Engineer: The target is a DUF5133 domain-containing protein from Streptomyces.

Target sequence: MLLPDRNTVERLLRHYRTQEQSVLDGPCDLSVRRRFEDTAYTLCVLMGVRSTAEALVAAERYVATRASL

Starting nanobody, numbered sequentially along the chain: QVQLVESGGGLVQAGGSLRLACIASGRTSSIIAMAWFRQAPGKEREFVAAIRWYAGDTYYGESVKGRFTISRDNAKNTVYLQMNRLKPEDTAVYFCAASSNYGLDVDVESEYQFWGQGTQVTVSS

Predicted structure:
Amino acid sequence: MLLPDRNTVERLLRHYRTQEQSVLDGPCDLSVRRRFEDTAYTLCVLMGVRSTAEALVAAERYVATRASL
Amino acid sequence: QVQLVESGGGLVQAGGSLRLACIASGRTSSIIAMAWFRQAPGKEREFVAAIRWYAGDTYYGESVKGRFTISRDNAKNTVYLQMNRLKPEDTAVYFCAASSNYGLDVDVESEYQFWGQGTQVTVSS
Repeated sequence: MLLPDRNTVERLLRHYRTQEQSVLDGPCDLSVRRRFEDTAYTLCVLMGVRSTAEALVAAERYVATRASL
Repeated sequence: QVQLVESGGGLVQAGGSLRLACIASGRTSSIIAMAWFRQAPGKEREFVAAIRWYAGDTYYGESVKGRFTISRDNAKNTVYLQMNRLKPEDTAVYFCAASSNYGLDVDVESEYQFWGQGTQVTVSS
């Protein structure tokens, strides 16, 4: 796929926000941390960038841009 | 499930400055954009400024562009509106708003699900 599915990127962003908050709110089990890391990696792969910070910026801008009609 | 509380409003002379703050609490992980709207007496609510959560992209209404700056502190779940070179026309109740819709048109009032109660800004001549 040359361009990632917009709905998939949006769902991953929502997962990342929820998982990030769970990690920041205190101790959480290893499965939550693993899912958080996996979500971050998947966003990096989908957005074609090296870091989570770059991936979040790119993903947010991608889902905010209206698809060409 | 998201509460927004504005502060920083007040009375100021024309040409002066004010800084508004909006603190979000509750399920803040659902917020992906925050904005300021304002409503002057007898007028419809008008878009002032918006900011996106991760990229920090900012958007301004034409009447405030160059004078107002929106900014955020994600660690504090807080958004600020720096208002410079205030005019009597800026007199209004300023409302903080937040949206959970990634595809939102940032300047459209109905795209925002969460609203503060507003803070009065009065600019005297």

Analyst: All structures and binding effects here are computed predictions, with no experimental measurement behind them.

Engineer: For the first trial, does A55N help or hurt?

Analyst: It is predicted to hurt badly. The binder's Ala55, in CDR2, rests against target Arg61 and makes a backbone hydrogen bond to target Glu60. With asparagine, no reliable binding pose emerges. A backbone this close to a target helix may leave little room for a larger, polar side chain.

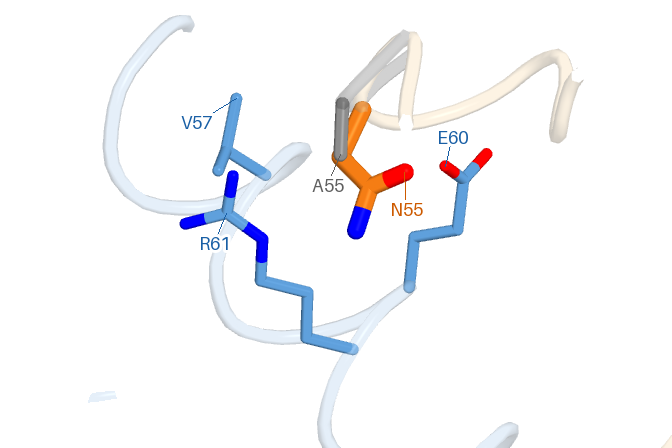
A55N is overlaid on the parent's pose near target Val57, Glu60 and Arg61, with the old side chain gray, the new one orange and target residues blue. Dashes in these pictures mark polar contacts in a single prediction; the text follows the consensus of the predictions, so the two can differ.

Engineer: Should I expect Y54F to boost binding?

Analyst: No, expect a steep decline. Tyr54 in CDR2 nestles among the target's Leu13, Tyr16, Arg17, Leu56 and Glu60, hydrogen-bonding to Glu20 and, through its backbone, to Glu60. Phenylalanine keeps the ring but lacks the hydroxyl, and the variant has no dependable pose. That suggests the bond to Glu20 helps anchor the ring.

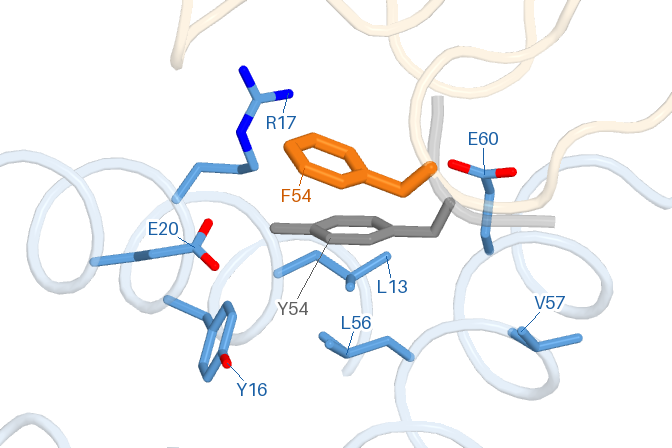
Y54F is overlaid on the parent's pose among target Leu13, Tyr16, Arg17, Glu20, Leu56 and Glu60.

Engineer: After T28K, does binding to the target go down?

Analyst: No, predicted binding goes up, and this becomes the parent sequence. Position 28, in CDR1, makes a backbone hydrogen bond to target Arg17 with either side chain. Elsewhere, the binder's Gly103 gains a backbone hydrogen bond to target Arg66, while its Tyr102 loses touch with target Val63. The nanobody may sit a little differently, but the local contact does not explain the gain.

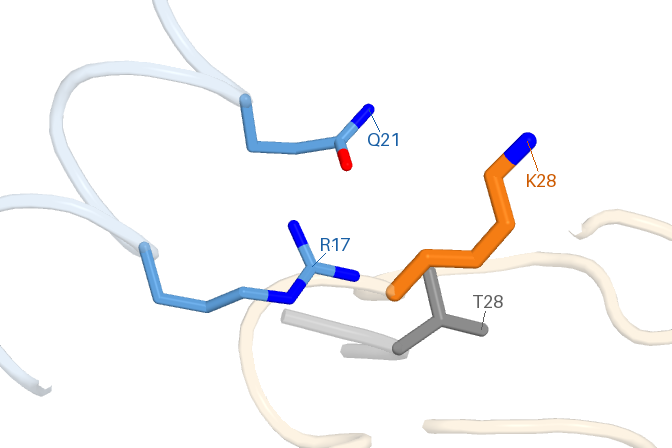
T28K is shown beside target Arg17 and Gln21.

Engineer: Is K28T with Q113E an upgrade over the parent sequence?

Analyst: No, it's a predicted downgrade. Thr28 keeps the backbone bond to target Arg17, and position 113 in CDR3 has no lasting target contact either way. The binder's Ser29 loses target Gln21, and its Arg52 loses Glu60 and Ala64, although Ser100 gains a backbone bond to target Arg14 and Tyr102 regains Val63. Undoing the lysine could account for the decline, but the share of Q113E is unknown.

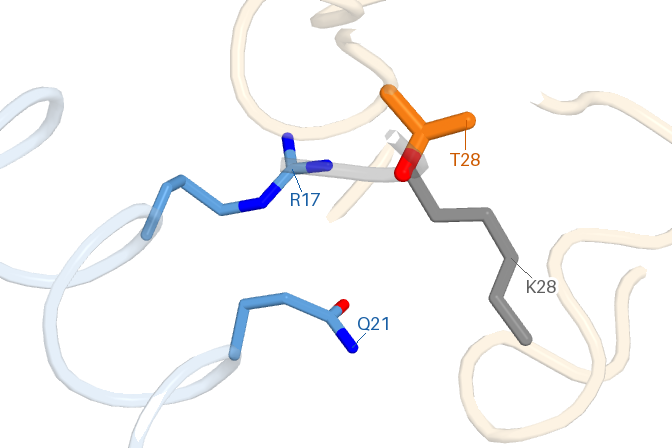
K28T is shown beside target Arg17 and Gln21.

Engineer: Is binding enhanced by K28L together with I31W?

Analyst: No, it is greatly diminished in the prediction. In the parent sequence, both CDR1 residues hydrogen-bond to target Arg17 through their backbones, and the variant finds no convincing placement. Removing a charge at 28 or adding a bulky indole at 31 could disturb the loop that presents those bonds. This trial cannot separate the two.

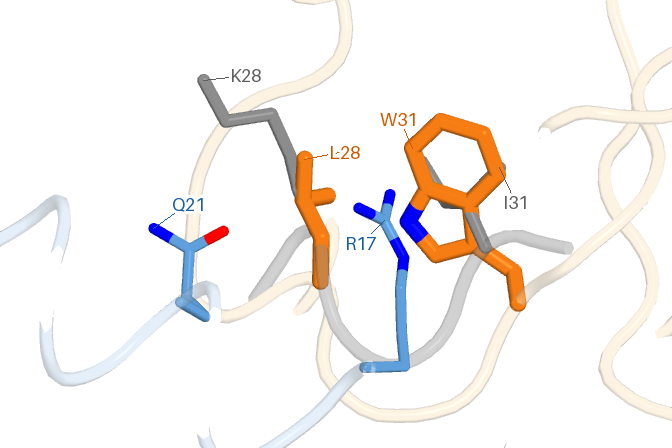
K28L and I31W are shown with target Arg17 and Gln21.

Engineer: How would you classify S29R with D105N: enhancing, neutral or detrimental?

Analyst: Strongly detrimental to predicted affinity. Ser29 in CDR1 lies against target Gln21, and Asp105 in CDR3 forms a salt bridge with target Arg66. The variant has no trustworthy pose. Both substitutions make the binder more positive opposite an arginine-rich surface, which may be unfavorable, though neither can be blamed individually.

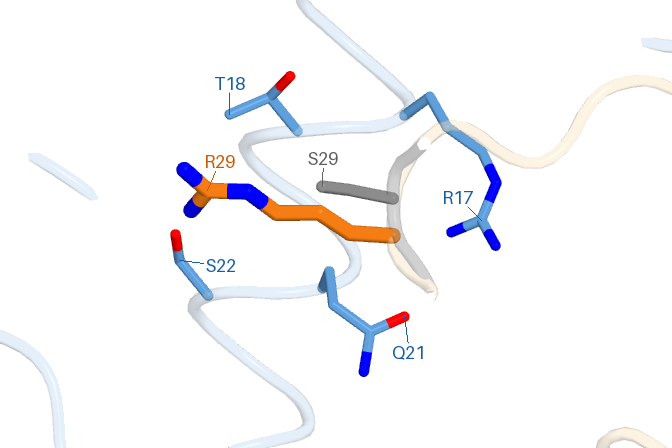
S29R is overlaid on the parent's pose near target Arg17, Thr18, Gln21 and Ser22.

Engineer: Does Y102I help or hurt?

Analyst: It hurts the prediction severely. Tyr102 in CDR3 lies across the target's Glu10, Leu13 and Arg14, and with isoleucine the complex is no longer placed with confidence. The smaller, branched side chain may cover that stretch of helix less well with the surrounding loop as it stands.

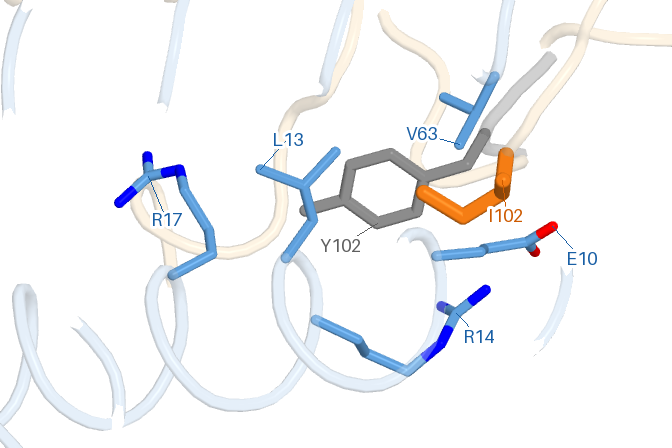
Y102I is overlaid on the parent's pose near target Glu10, Leu13, Arg14, Arg17 and Val63.

Engineer: Should I expect Y54F to boost binding now that the parent sequence has Lys28?

Analyst: No, expect another sharp decline. Tyr54 has the same neighbors and the same hydrogen bond to target Glu20, and phenylalanine again yields no reliable pose. Seeing this in two backgrounds strengthens the inference that the hydroxyl matters.

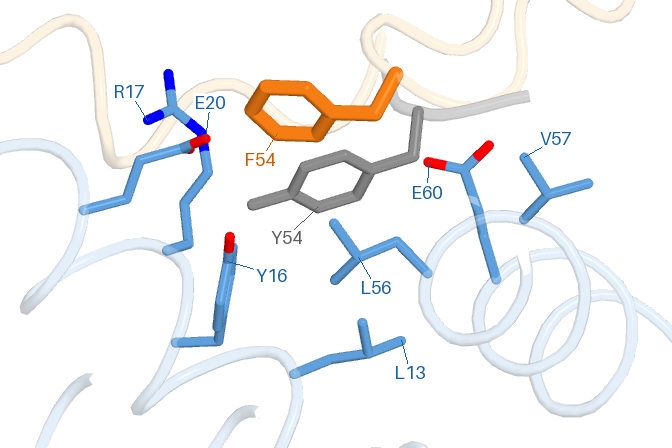
Y54F is overlaid on the Lys28 parent's pose among target Leu13, Tyr16, Arg17, Glu20, Leu56 and Glu60.

Engineer: With K28Y and Y102H, does binding go down?

Analyst: Yes, predicted binding goes down, and the nanobody docks differently. Tyr28 touches target Leu24 in place of the backbone bond to Arg17. Position 102 leaves the target's Glu10, Leu13 and Arg14. As histidine it meets the target's Ala40, Tyr41 and Cys44, bonds backbone to backbone with Arg50, and hydrogen-bonds to Thr52. These contacts belong to a less favored arrangement, and either substitution could be driving the move.

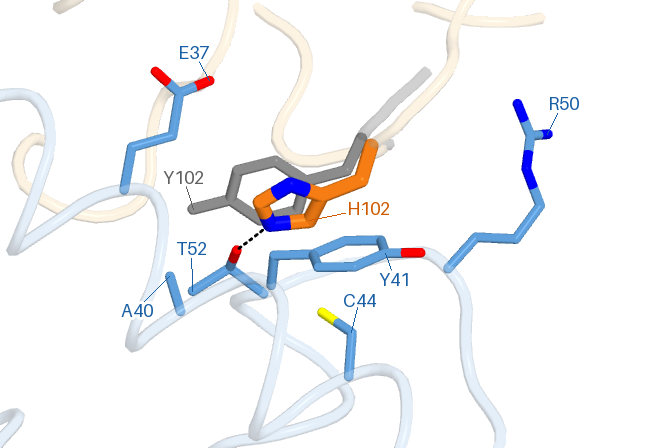
Y102H is shown with the old binder laid onto the new pose, near target Ala40, Tyr41, Cys44, Arg50 and Thr52.

Engineer: Is D105E an upgrade over the parent sequence?

Analyst: No, it's a major predicted downgrade. Asp105 pairs with Arg66 in a target loop. Glutamate keeps the negative charge, yet no credible pose results. The extra methylene may misplace the carboxylate or alter the shape of CDR3, so charge alone seems insufficient.

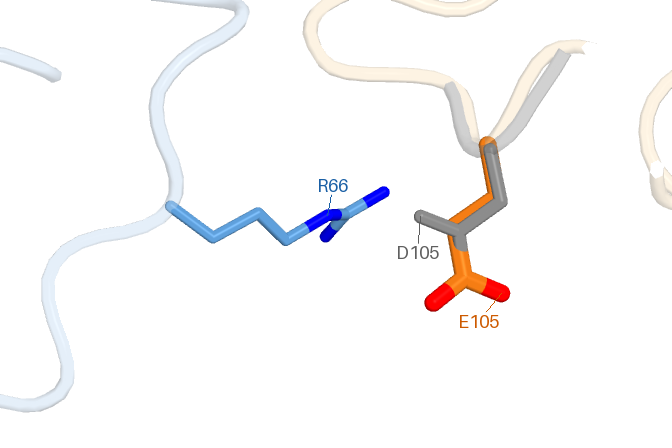
D105E is overlaid on the parent's pose beside target Arg66.

Engineer: Is binding enhanced by K28N?

Analyst: No, it is computed to be much diminished. Lys28 holds target Arg17 through its backbone, which asparagine could do in principle, but the variant has no settled pose. The contacts don't explain this. Asparagine may favor a different CDR1 conformation than either threonine or lysine.

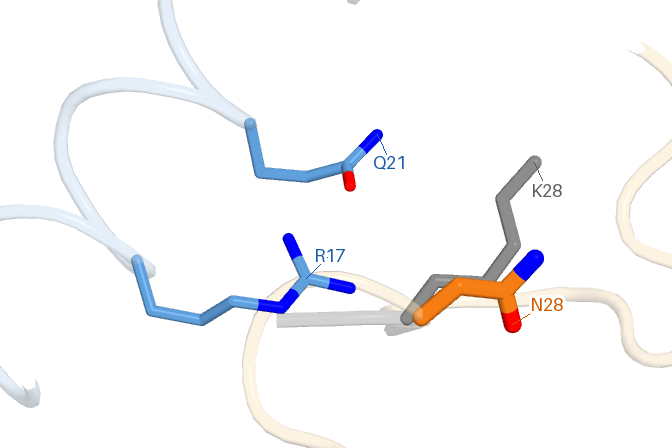
K28N is overlaid on the parent's pose beside target Arg17 and Gln21.

Engineer: Is G103S enhancing, neutral or detrimental for affinity?

Analyst: Detrimental, as modelled. Gly103 in CDR3 makes a backbone hydrogen bond to target Arg66, whereas serine only grazes target Val63. The binder's Arg52 also loses target Glu60, though Ser100 gains a backbone bond to target Arg14 and Tyr102 reaches Val63. With its present neighbors, this position may need glycine's flexibility to reach Arg66.

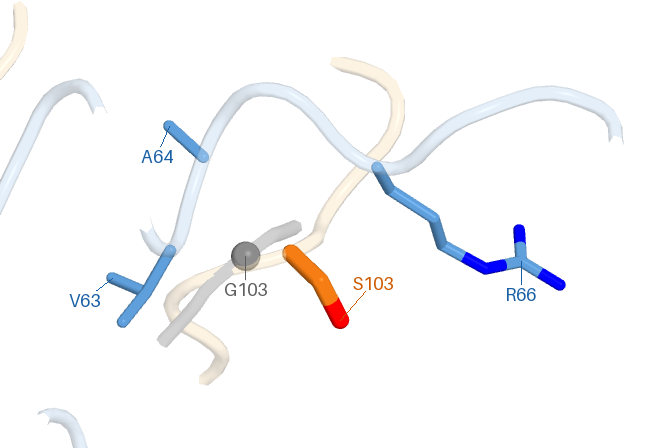
G103S is shown near target Val63, Ala64 and Arg66.

Engineer: Does Y54L help or hurt?

Analyst: It is expected to hurt a great deal. Leucine remains hydrophobic, but offers neither the flat ring that fits between the target's helices nor the hydroxyl for target Glu20. No dependable pose is found. Together with the phenylalanine result, this suggests the site wants more than a greasy filler.

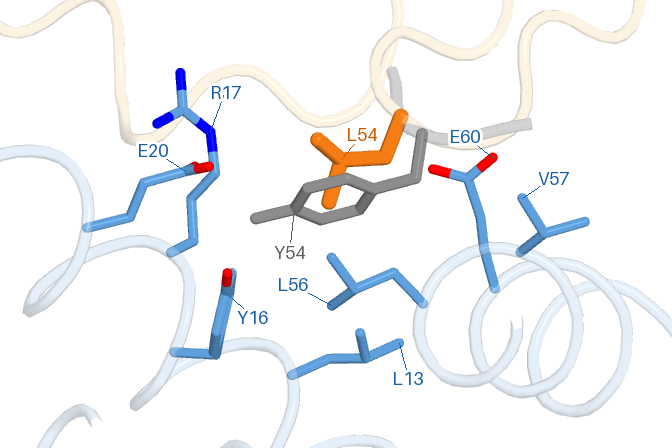
Y54L is overlaid on the parent's pose among target Leu13, Tyr16, Arg17, Glu20, Leu56 and Glu60.

Engineer: Should I expect S100H with L104V to boost binding?

Analyst: No, expect a large decline. In the parent's CDR3, Ser100 has no persistent target contact and Leu104 only brushes target Arg66, yet the variant cannot be placed reliably. Direct contacts explain little here. A ring at 100 or branching near the backbone at 104 might reshape the loop.

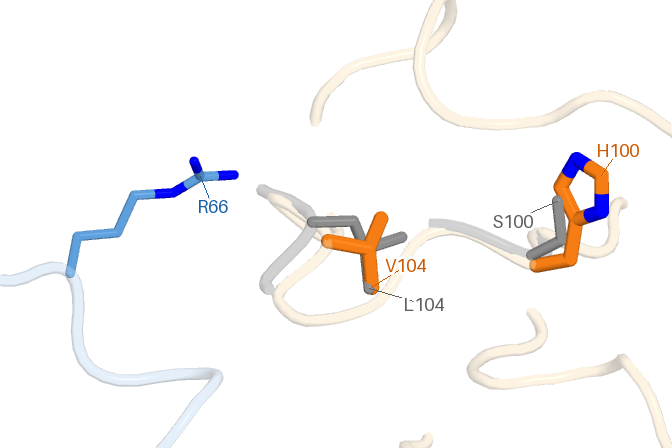
S100H and L104V are overlaid on the parent's pose near target Arg66.

Engineer: After S100V and D105Y, does binding go down?

Analyst: Yes, predicted binding falls steeply, and no convincing pose remains. Tyrosine at 105 cannot form aspartate's salt bridge with target Arg66. Valine replaces a small polar residue that has no steady hold on the target but may support CDR3. Either change could be responsible.

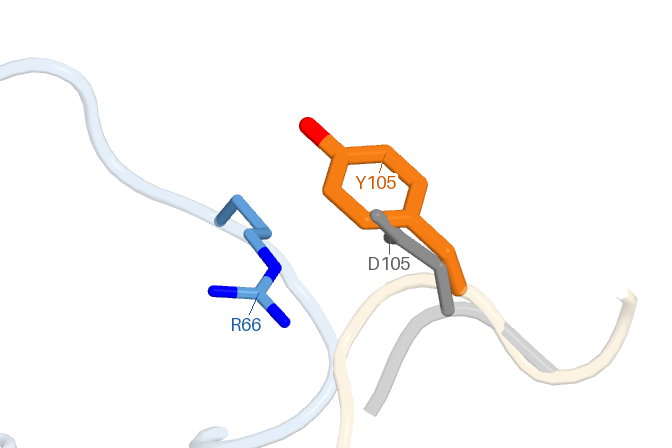
D105Y is overlaid on the parent's pose beside target Arg66.

Engineer: Is Y102I combined with G103S an upgrade over the parent sequence?

Analyst: Yes, it's a predicted upgrade, and both substitutions are carried forward. Ile102 covers the target's Glu10, Leu13 and Arg14 as tyrosine did, while Ser103 trades the backbone bond to Arg66 for a hydrogen bond to target Glu10. The binder's Ser29 and Ser100 gain backbone bonds to target Arg14, and its Ile32 meets target Arg17, although Asp105 loses its salt bridge.

Each substitution alone is unfavorable in the same parent, so the gain belongs to the pair. Perhaps the smaller isoleucine lets serine reach Glu10, and that bond in turn steadies the loop.

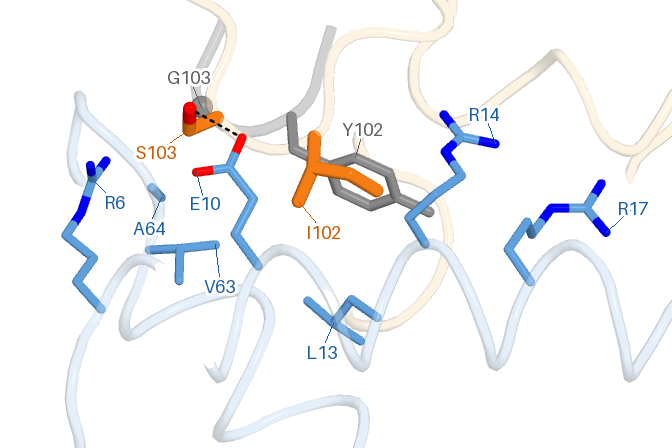
Y102I and G103S are shown near target Glu10, Leu13, Arg14, Arg17 and Val63.

Engineer: Is binding enhanced by W53H?

Analyst: Yes, it is enhanced in the prediction, and His53 joins the parent sequence. Trp53 in CDR2 leans on target Arg17 and makes a backbone bond to target Glu60. Histidine keeps both and adds a hydrogen bond to Arg17, and the binder's Asp105 recovers its salt bridge with target Arg66. A compact ring with a nitrogen that can accept a hydrogen bond plausibly suits arginine better than an indole does.

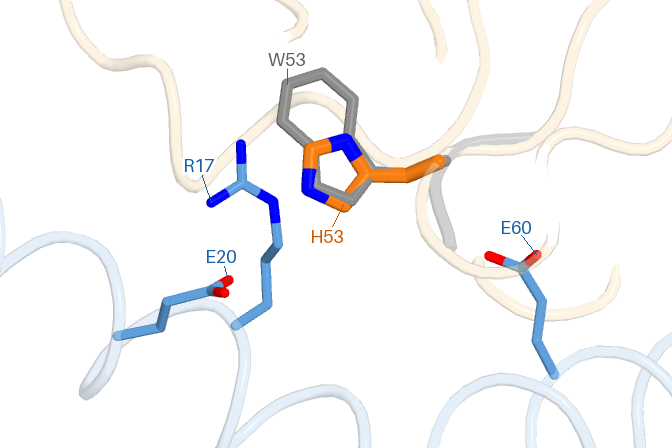
W53H is shown with target Arg17, Glu20 and Glu60.

Engineer: How would you classify A55Q: enhancing, neutral or detrimental?

Analyst: Highly detrimental to computed affinity. Ala55 now fits against the target's Val57 and Arg61 while keeping its backbone bond to Glu60. Glutamine, like asparagine earlier, leaves no reliable pose. Both results are consistent with a tight spot that rejects larger polar side chains.

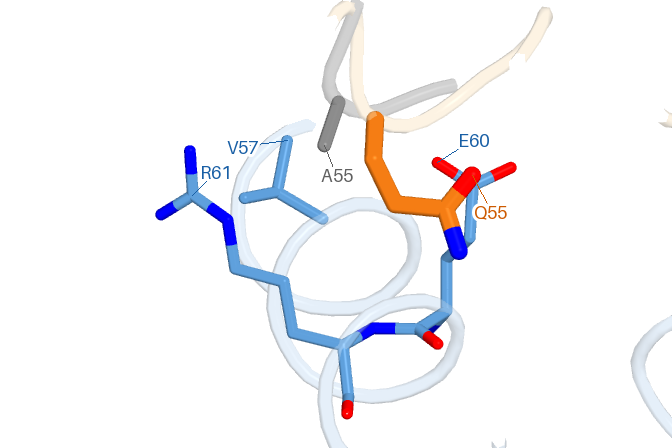
A55Q is overlaid on the parent's pose near target Val57, Glu60 and Arg61.

Engineer: Which design is best overall?

Analyst: The one carrying T28K, W53H, Y102I and G103S. It is predicted to bind far better than the starting nanobody, with a confidently modelled interface.

Final sequence: QVQLVESGGGLVQAGGSLRLACIASGRKSSIIAMAWFRQAPGKEREFVAAIRHYAGDTYYGESVKGRFTISRDNAKNTVYLQMNRLKPEDTAVYFCAASSNISLDVDVESEYQFWGQGTQVTVSS

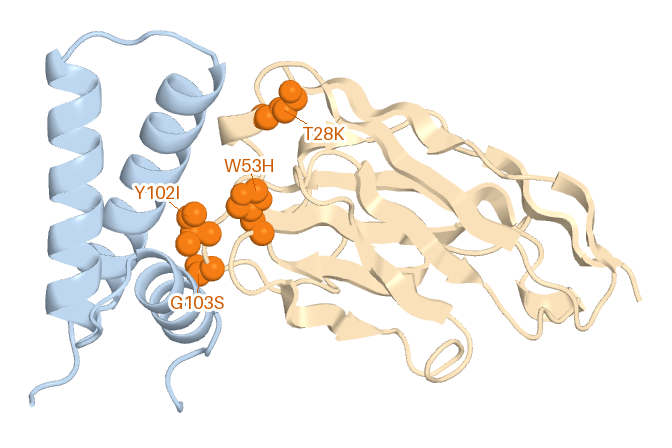
The whole final complex is shown with the target pale blue, the binder pale orange and the side chains that differ from the start as orange spheres.

Engineer: What does this target want from a binder?

Analyst: The predictions favor a CDR2 fitted closely against the target's helices. Tyr54 supplies a ring for the site around target Leu13, Tyr16 and Leu56, and a hydroxyl for Glu20. Beside it, position 53 does better with histidine bonding to target Arg17, and 55 with a small alanine. The binder's Arg52 contacts target Glu60 and Ala64, and its Asp57 pairs with target Arg61, though neither is varied here.

In CDR1, backbone bonds from positions 28, 29 and 31 hold target Arg17 and Arg14. Lysine is the favored residue at 28, and in the final model it also touches target Gln21. In CDR3, the predictions favor Ile102 and Ser103 together against target Glu10, Leu13 and Arg14, with Ser100 bonding to Arg14 and a short acidic Asp105 facing Arg66.

They disfavor removing the hydroxyl at 54, larger amides at 55, asparagine at 28, glutamate at 105, and either half of the 102 and 103 pair alone. Even conservative substitutions can cost the modelled pose, and neighboring loop residues are best judged together.